# Reshaping a minibinder against Pcc1

The target is the archaeal transcription factor Pcc1.

Target sequence: MNSDAEIRIDTPNAGIICKSIGVEGKRSIPRTEVNIDCSDDNLTIRISASDINALRAAINSYMRWINLVMELLEMV

Starting minibinder: MRESRERRREKRRERRRKKRAIAERVARFREEFLEEFEQSGGEEGDEESEEEAEAIMDQAQYIAKVMLAQLQ

Predicted starting complex, target first:
Amino acid sequence: MNSDAEIRIDTPNAGIICKSIGVEGKRSIPRTEVNIDCSDDNLTIRISASDINALRAAINSYMRWINLVMELLEMV
Amino acid sequence: MRESRERRREKRRERRRKKRAIAERVARFREEFLEEFEQSGGEEGDEESEEEAEAIMDQAQYIAKVMLAQLQ
């Protein structure tokens, strides 16, 4: 049984966030599939996980990565 | 058009400070993650948990790379 989530974030930083958390060289989080759609001012992360614990872990990971990106953007 | 020597030195110092700040923040991210990973009951030798931790830290390193590129 799959557990699914969709995270929509409206931000002028959507492009750099997507570049930072997206595709190139990525390792998959176990038992999940992730699709990220990006525009100039919005990003949508769609997560499908095999169970609710895997879904929670994936959501937490993406929020950690996004928070890191936002903090680092304050430094550049 | 031409920058003074002092202005170029100041730009290099600023870039180094930002680079250090980025490195320090990423190091802190890794420490915080590992502490939470241990507290959440991450069992030693759990291969799936270790794969997840590696993915999280690898992505943090990639994020640092993207941010460093913004400095150039």
């Amino acid at each position: 049984m799959n557990s699914d989530a969709e995270i929509r974030i409206d931000t002028p930083n959507a492009g750099i966030i997507c570049k930072s958390i997206g595709v190139e060289g990525k390792r998959s989080i176990p038992r999940t599939e992730v699709n990220i759609d990006c525009s100039d001012d919005n990003l949508t992360i769609r997560i499908s996980a095999s169970d609710i614990n895997a879904l929670r872990a994936a959501i937490n990971s993406y929020m950690r990565w996004i928070n890191l990106v936002m903090e680092l953007l304050e430094m550049v | 058009m031409r920058e003074s020597r002092e202005r170029r030195r100041e730009k290099r110092r600023e870039r180094r400070r930002k680079k250090r700040a980025i490195a320090e923040r990423v190091a802190r991210f890794r420490e915080e993650f590992l502490e939470e990973f241990e507290q959440s009951g991450g069992e030693e030798g759990d291969e799936e948990s270790e794969e997840e931790a590696e993915a999280i830290m690898d992505q943090a390193q990639y994020i640092a790379k993207v941010m460093l590129a913004q400095l150039q």

Every gain, loss and tie described here is a computational estimate, as is every structure, and none has been measured.

## Candidate 1: A21L, E54D, A60V

In the starting binder, Ala21 rests against the target's Met75, Glu54 forms a salt bridge with its Arg27, and Ala60 grazes its Trp65 and Leu68. With all three substituted, the candidate ranks worse.

Asp54 keeps the bridge and Val60 reaches target Leu68, but Leu21 hardly meets Met75. Binder Phe33 and Ile56 also lose contacts, so the added bulk may shift how the helices sit.

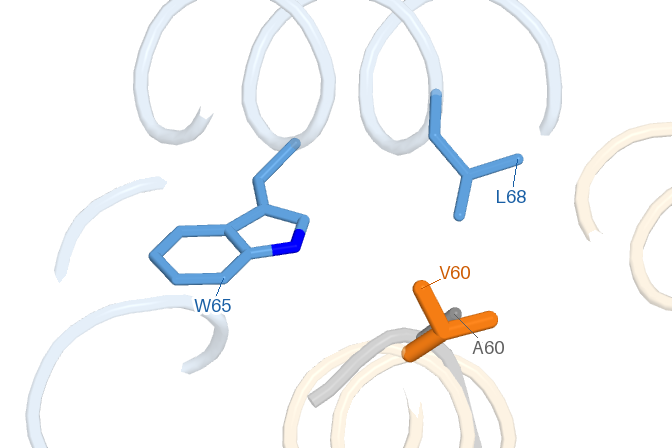
A60V beside target Trp65 and Leu68, with the old side chain gray, the new one orange and target residues blue. These views use one predicted model apiece and draw its polar contacts as dashes; the text counts only contacts that most of the models share.

## Candidate 2: A21V, R25Y, D58R

Binder Ala21 touches target Met75, while Arg25 lies across the target's Leu68, Leu72 and Met75 and pairs with its Glu71. Binder Asp58 pairs with target Arg27. This combination ranks far worse than the start.

Val21 keeps its contact, but Tyr25 cannot form the salt bridge. Arg58 finds target Glu24 while bringing a positive charge close to Arg27. Breaking both original charge pairs is a likely cause.

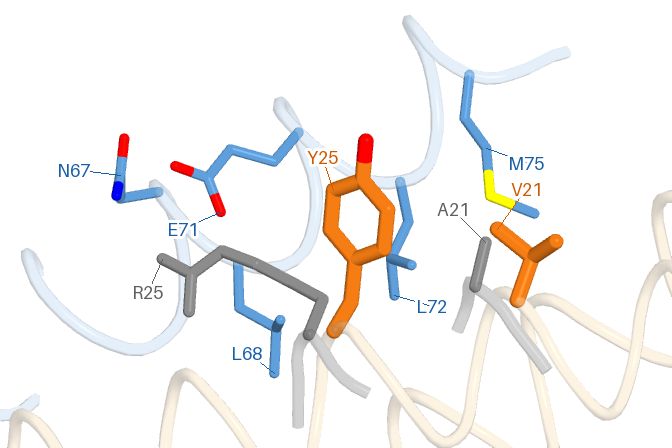
R25Y and A21V near target Leu68, Glu71, Leu72 and Met75.

## Candidate 3: F33M, E43L

The binder's Phe33 leans on target Arg64, and its Glu43 sits in a loop with no steady partner. Replacing them makes the design rank worse.

Met33 still meets target Arg64, and Leu43 stays out of the interface. The contacts do not explain the drop.

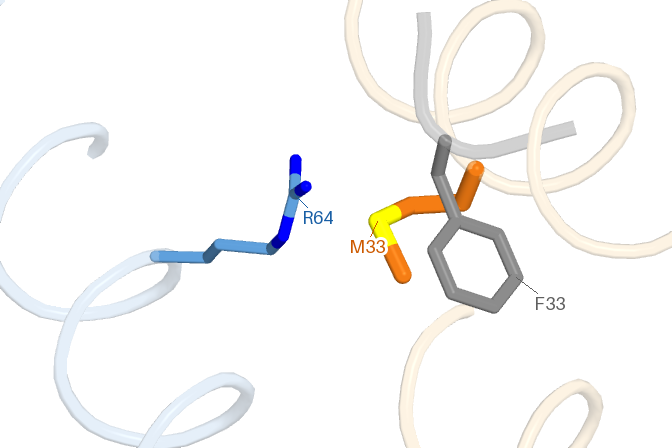
F33M next to target Arg64.

## Candidate 4: F33E, V66W, Q70Y

Phe33, on the binder's first helix, touches target Arg64. On the second, Val66 touches target Lys19, and Gln70 meets target Ile16 and Val76. The result ranks far worse.

Glu33 gains a salt bridge to target Arg64, Trp66 hydrogen-bonds to the Lys19 backbone, and Tyr70 adds target Leu73. However, the backbone hydrogen bond between binder Ile56 and target Trp65 disappears. The new contacts may come at the expense of the central fit.

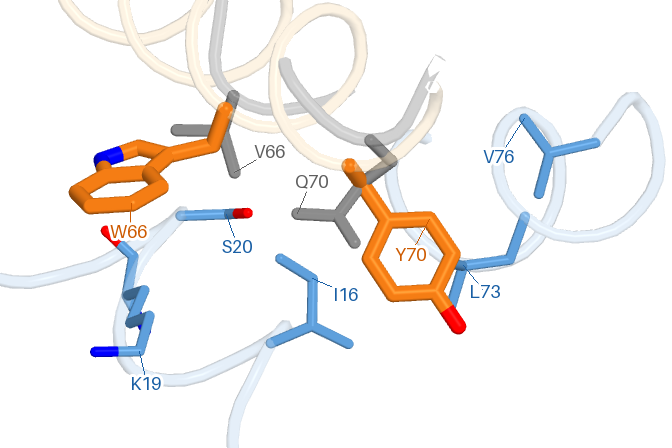
V66W and Q70Y with target Ile16, Lys19, Ser20, Leu73 and Val76.

## Candidate 5: F33L, E51L, E54Y

Before substitution, binder Phe33 contacts target Arg64, Glu51 brushes target Pro30, and Glu54 pairs with target Arg27. The candidate ranks about level with the start, which remains the best design so far.

Leu33 preserves its contact, while Leu51 and Tyr54 have no steady partners. The Glu54 salt bridge seems dispensable, at least in this combination.

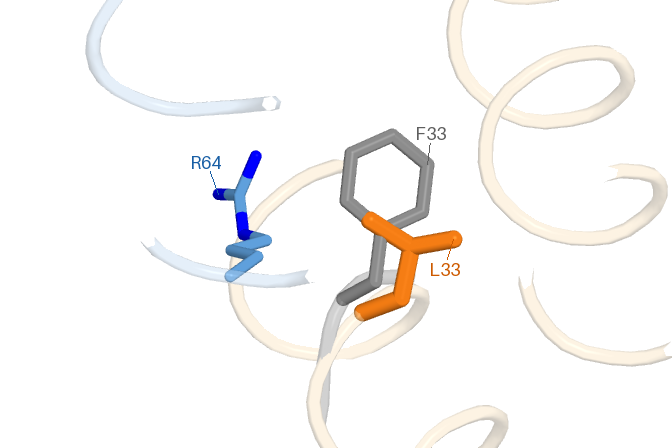
F33L beside target Arg64.

## Candidate 6: R25K, E44W

Binder Arg25 spans the target's Leu68, Glu71, Leu72 and Met75, whereas the binder's loop residue Glu44 makes no lasting contact. This pair of substitutions ranks worse.

Lys25 keeps the bridge to target Glu71 but loses Leu68, and Trp44 finds no partner. Arginine's reach may matter as well as its charge, though the loop tryptophan could share the blame.

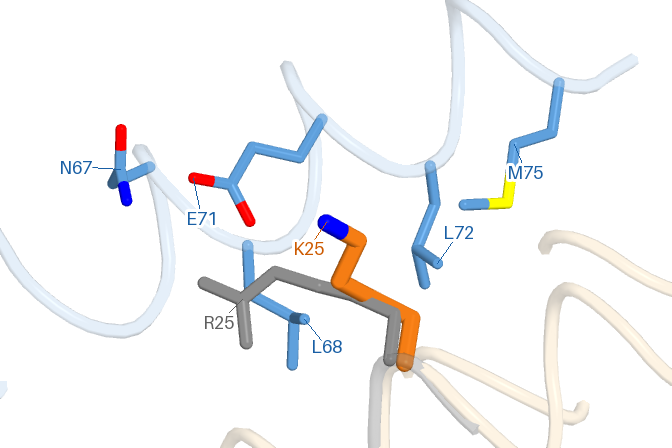
R25K among target Leu68, Glu71, Leu72 and Met75.

## Candidate 7: F29L, F33L, E52W

The binder's Phe29 and Phe33 both touch target Arg64, with Phe29 also covering Leu68. Binder Glu52 lies against target Pro30. The ranking is essentially unchanged.

Both leucines keep those contacts and add target Trp65, while Trp52 moves onto the target's Ile29, Ala57 and Ala58. Binder Arg25, Ala55 and Ile56 all give up some contact, so gains and losses may cancel.

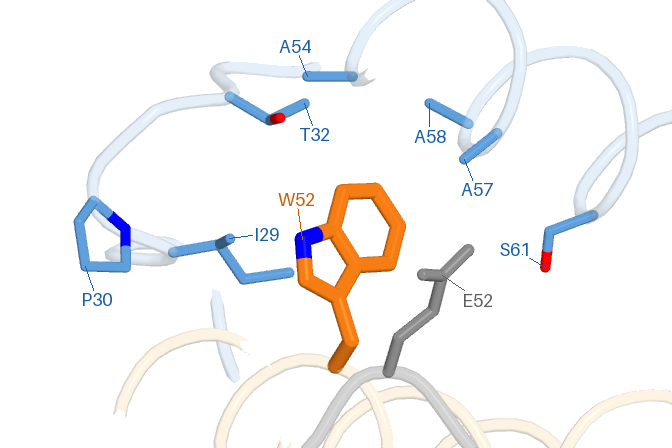
E52W near target Ile29, Pro30, Ala57 and Ala58.

## Candidate 8: R25K, F29E

Binder Arg25 and Phe29 share target Leu68, the former also pairing with target Glu71 and the latter touching target Arg64. With both replaced, the design ranks far worse.

Lys25 holds its bridge but loses the target's Leu68 and Met75. Glu29 pairs with target Arg64, yet binder Ile56 loses its backbone hydrogen bond. A carboxylate beside hydrophobic Leu68 probably costs more than the new salt bridge returns.

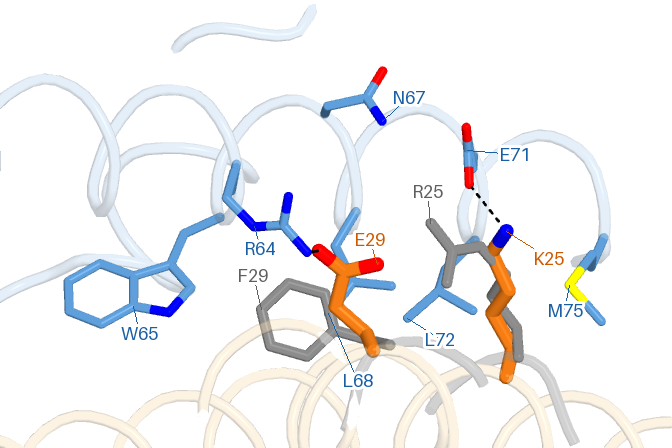
R25K and F29E with target Arg64, Leu68, Glu71 and Met75.

## Candidate 9: I22F, I56Y

Binder Ile22 touches target Leu72. Binder Ile56 sits against the target's Ser61 and Trp65, with a backbone hydrogen bond to the latter. The aromatic replacements rank far worse.

Both rings keep the old neighbors, but the hydrogen bond is gone, and binder Glu48 no longer rests on target Pro30 and Arg31. Tyrosine may be too large to let the second helix settle.

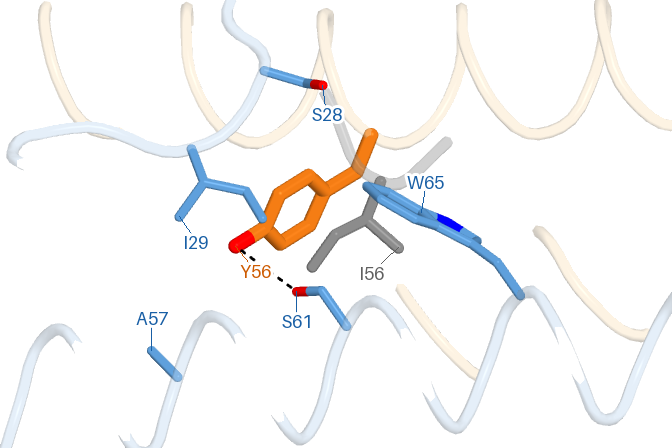
I56Y near target Ile29, Ser61 and Trp65.

## Candidate 10: E51Q, M67L

Binder Glu51 only skims target Pro30, while Met67 nestles among the target's Ile16, Leu72 and Leu73. This candidate ranks about the same as the best design so far.

Gln51 remains peripheral, and Leu67 trades target Ile16 for Val76. This nonpolar patch appears to accept more than one hydrophobic shape.

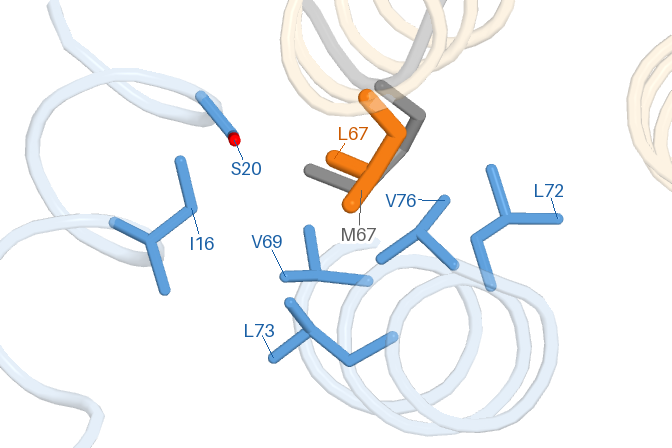
M67L among target Ile16, Leu72, Leu73 and Val76.

## Candidate 11: F33M, I56T

These substitutions replace binder Phe33, on target Arg64, and binder Ile56, on target Ser61 and Trp65. Together they rank far worse.

Met33 keeps its contact, but Thr56 loses Ser61 and the backbone hydrogen bond to Trp65. F33M accompanies a smaller drop in candidate 3, which suggests that a small, polar residue fills position 56 poorly.

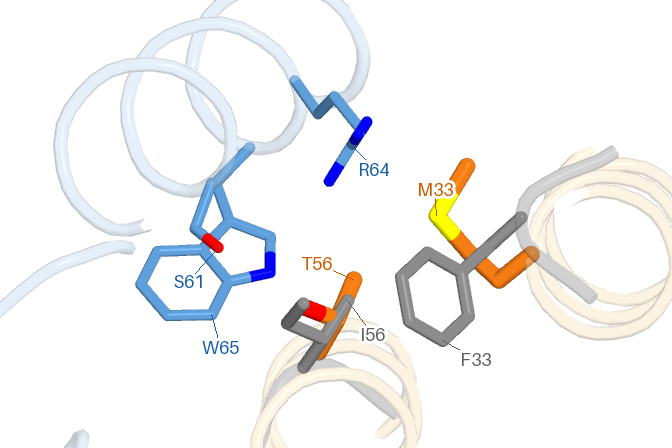
I56T and F33M with target Ser61, Arg64 and Trp65.

## Candidate 12: R25K, I56Y

Binder Arg25 covers the area around target Leu68 and Glu71, and binder Ile56 engages target Ser61 and Trp65. Changing both ranks far worse.

Lys25 again loses Leu68. Tyr56 reaches target Arg64 but lacks the backbone hydrogen bond. Larger and smaller replacements alike lose that bond, so isoleucine's shape may help position the backbone.

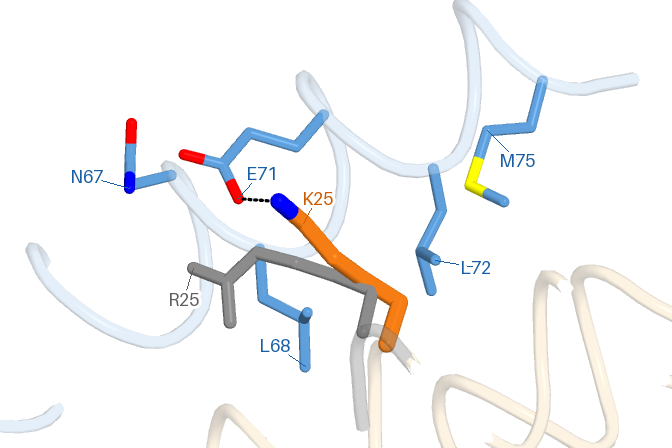
R25K beside target Leu68, Glu71, Leu72 and Met75.

## Candidate 13: A21M, D58F

Binder Ala21 contacts target Met75, and binder Asp58 forms a salt bridge with target Arg27. The substituted design ranks worse.

Met21 and Phe58 touch the same partners, but the ring cannot replace aspartate's negative charge. That loss is a plausible cause, although every candidate that changes position 58 also enlarges position 21.

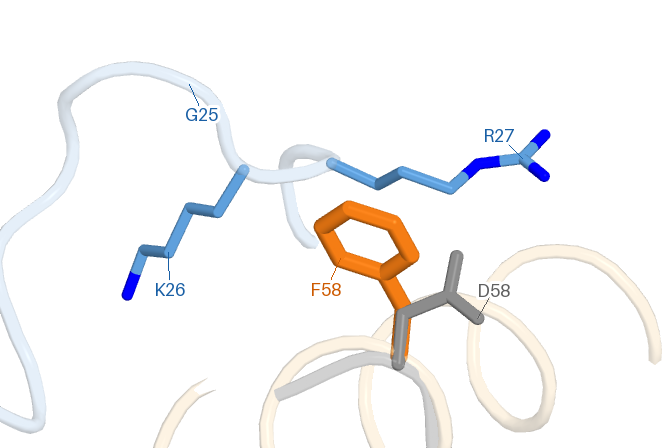
D58F near target Gly25, Lys26 and Arg27.

## Candidate 14: R25K, F29L

The binder's Arg25 and Phe29 flank target Leu68 and also reach the target's Glu71 and Arg64, respectively. This pairing ranks far worse.

Lys25 lets go of Leu68, and Leu29 of Arg64. F29L is tolerated in candidate 7, so its effect may depend on context: trimming neighboring side chains together could leave this surface poorly covered.

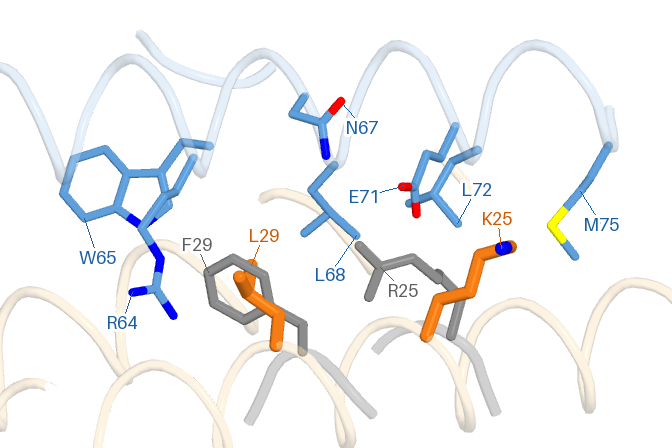
R25K and F29L with target Arg64, Leu68, Glu71 and Leu72.

## Candidate 15: R25L, E51Q

Binder Arg25 combines nonpolar contacts with a bridge to target Glu71, while binder Glu51 grazes target Pro30. The candidate ranks far worse.

The binder cannot be placed reliably on the target, so there are no new contacts to read. Since E51Q is tolerated in candidate 10, losing the long, charged arginine is the likelier cause.

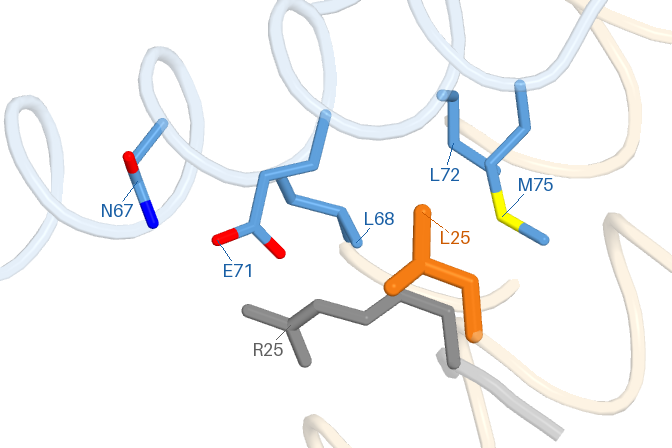
R25L with target Leu68, Glu71, Leu72 and Met75.

## Candidate 16: E52I, A55L

The binder's Glu52 and Ala55 face a target loop, touching its Pro30 and Arg27, respectively. This candidate ranks better and becomes the best design so far, so both substitutions carry forward.

Ile52 stays on Pro30, and Leu55 keeps Arg27 while extending to target Ile29. Larger hydrophobic surfaces probably suit the loop's proline and isoleucine, and the nearby salt bridges survive.

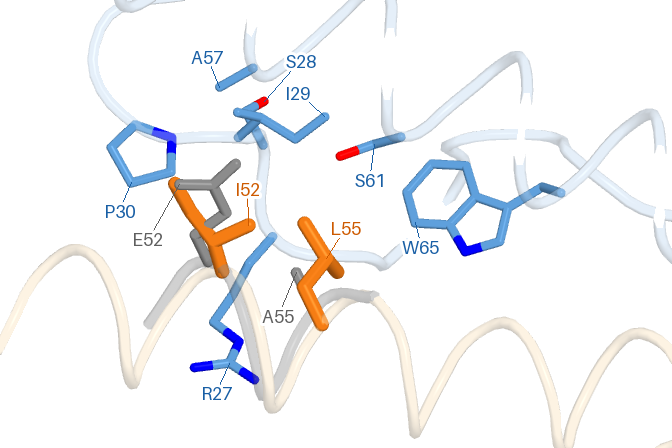
A55L and E52I beside target Arg27, Ile29 and Pro30.

## Candidate 17: Y62S, Q70I

In the updated binder, Tyr62 rests on target Ser20 and Gln70 on target Ile16. Substituting them leaves the ranking about where it is, and neither change is kept.

Ser62 hydrogen-bonds to target Lys26, and Ile70 adds target Val76. Those gains may be offset by losing the tyrosine's contact and that of binder Met67 with Ile16.

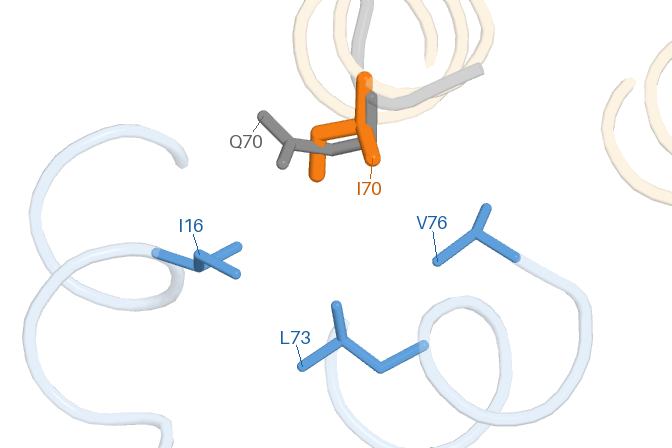
Q70I near target Ile16, Leu73 and Val76.

## Candidate 18: K18L, E54D

Binder Lys18 lies along the target's Met75 and Val76, and binder Glu54 pairs with target Arg27. Against the best design so far, this one ranks worse.

Leu18 scarcely reaches Met75, and Asp54 only brushes Arg27. Both may be too short here. Candidate 5 tolerates losing the same bridge, which tentatively points to position 18.

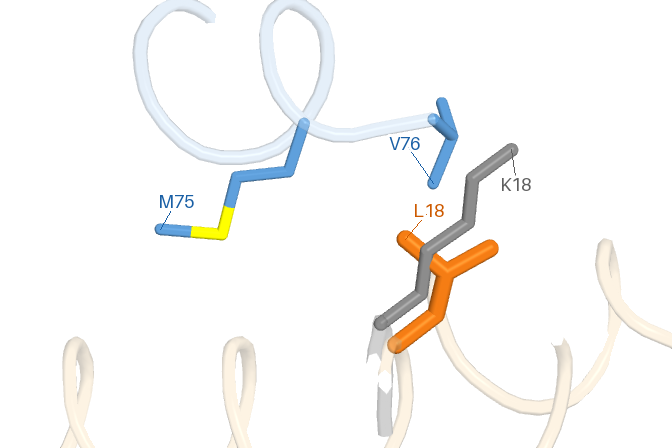
K18L beside target Met75 and Val76.

## Candidate 19: Q59T, M67I, Q70L

Binder Gln59 hydrogen-bonds to the backbone of target Ser20 and touches Trp65. Binder Met67 contacts the target's Ile16, Leu72 and Leu73, and binder Gln70 also meets Ile16. The trio ranks better, and all three substitutions are kept.

Thr59 gives up the hydrogen bond and sits against target Lys26 and Trp65. Ile67 retains Leu72 and Leu73, Leu70 spans target Ile16 and Val76, and binder Val26 now reaches Leu72. A closer hydrophobic fit is a reasonable explanation, though no single substitution can take the credit.

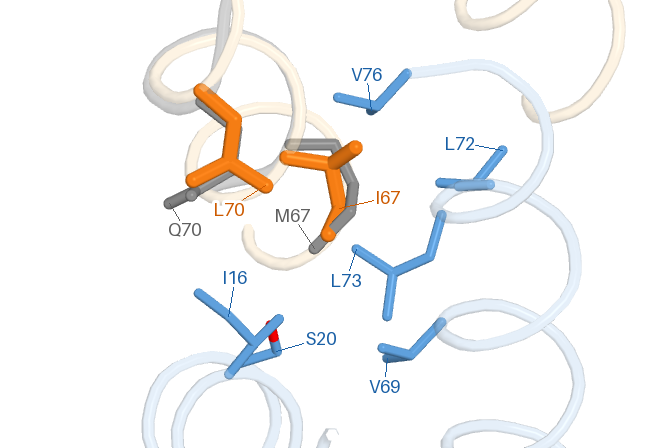
M67I and Q70L among target Ile16, Leu72, Leu73 and Val76.

## What Pcc1 wants from a binder

The overall best is candidate 19, carrying E52I, A55L, Q59T, M67I and Q70L. It ranks far better than the start, and its predicted interface is confident.

Final sequence: MRESRERRREKRRERRRKKRAIAERVARFREEFLEEFEQSGGEEGDEESEEIAELIMDTAQYIAKVILALLQ

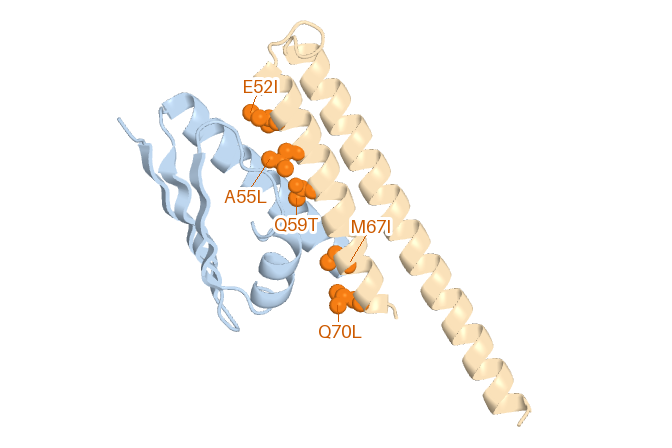
The whole final complex, with the target pale blue, the binder pale orange and side chains that differ from the start as orange spheres.

The predictions favor hydrophobic cover along the target helix bearing Trp65, Leu68 and Leu72, supplied by the binder's Ile22, Phe29, Ile56, Ile63 and Ile67. They also favor extending it with aliphatic side chains: binder Ile52 and Leu55 against the target's Ile29 and Pro30, and binder Leu70 against its Ile16 and Val76, alongside a compact Thr59.

Two binder residues look especially worth keeping. Arg25 pairs with target Glu71 while covering its nonpolar neighbors, and Ile56 fits against target Trp65 with the backbone hydrogen bond intact. The predictions also lean toward an acidic residue at binder position 58, facing target Arg27, a long side chain at 18 and a small one at 21.

They disfavor combinations that replace binder Arg25, even with lysine, put tyrosine or threonine at 56, or introduce glutamate at 29 or 33. An extra salt bridge or a larger ring is not expected to strengthen binding if it disturbs the central fit.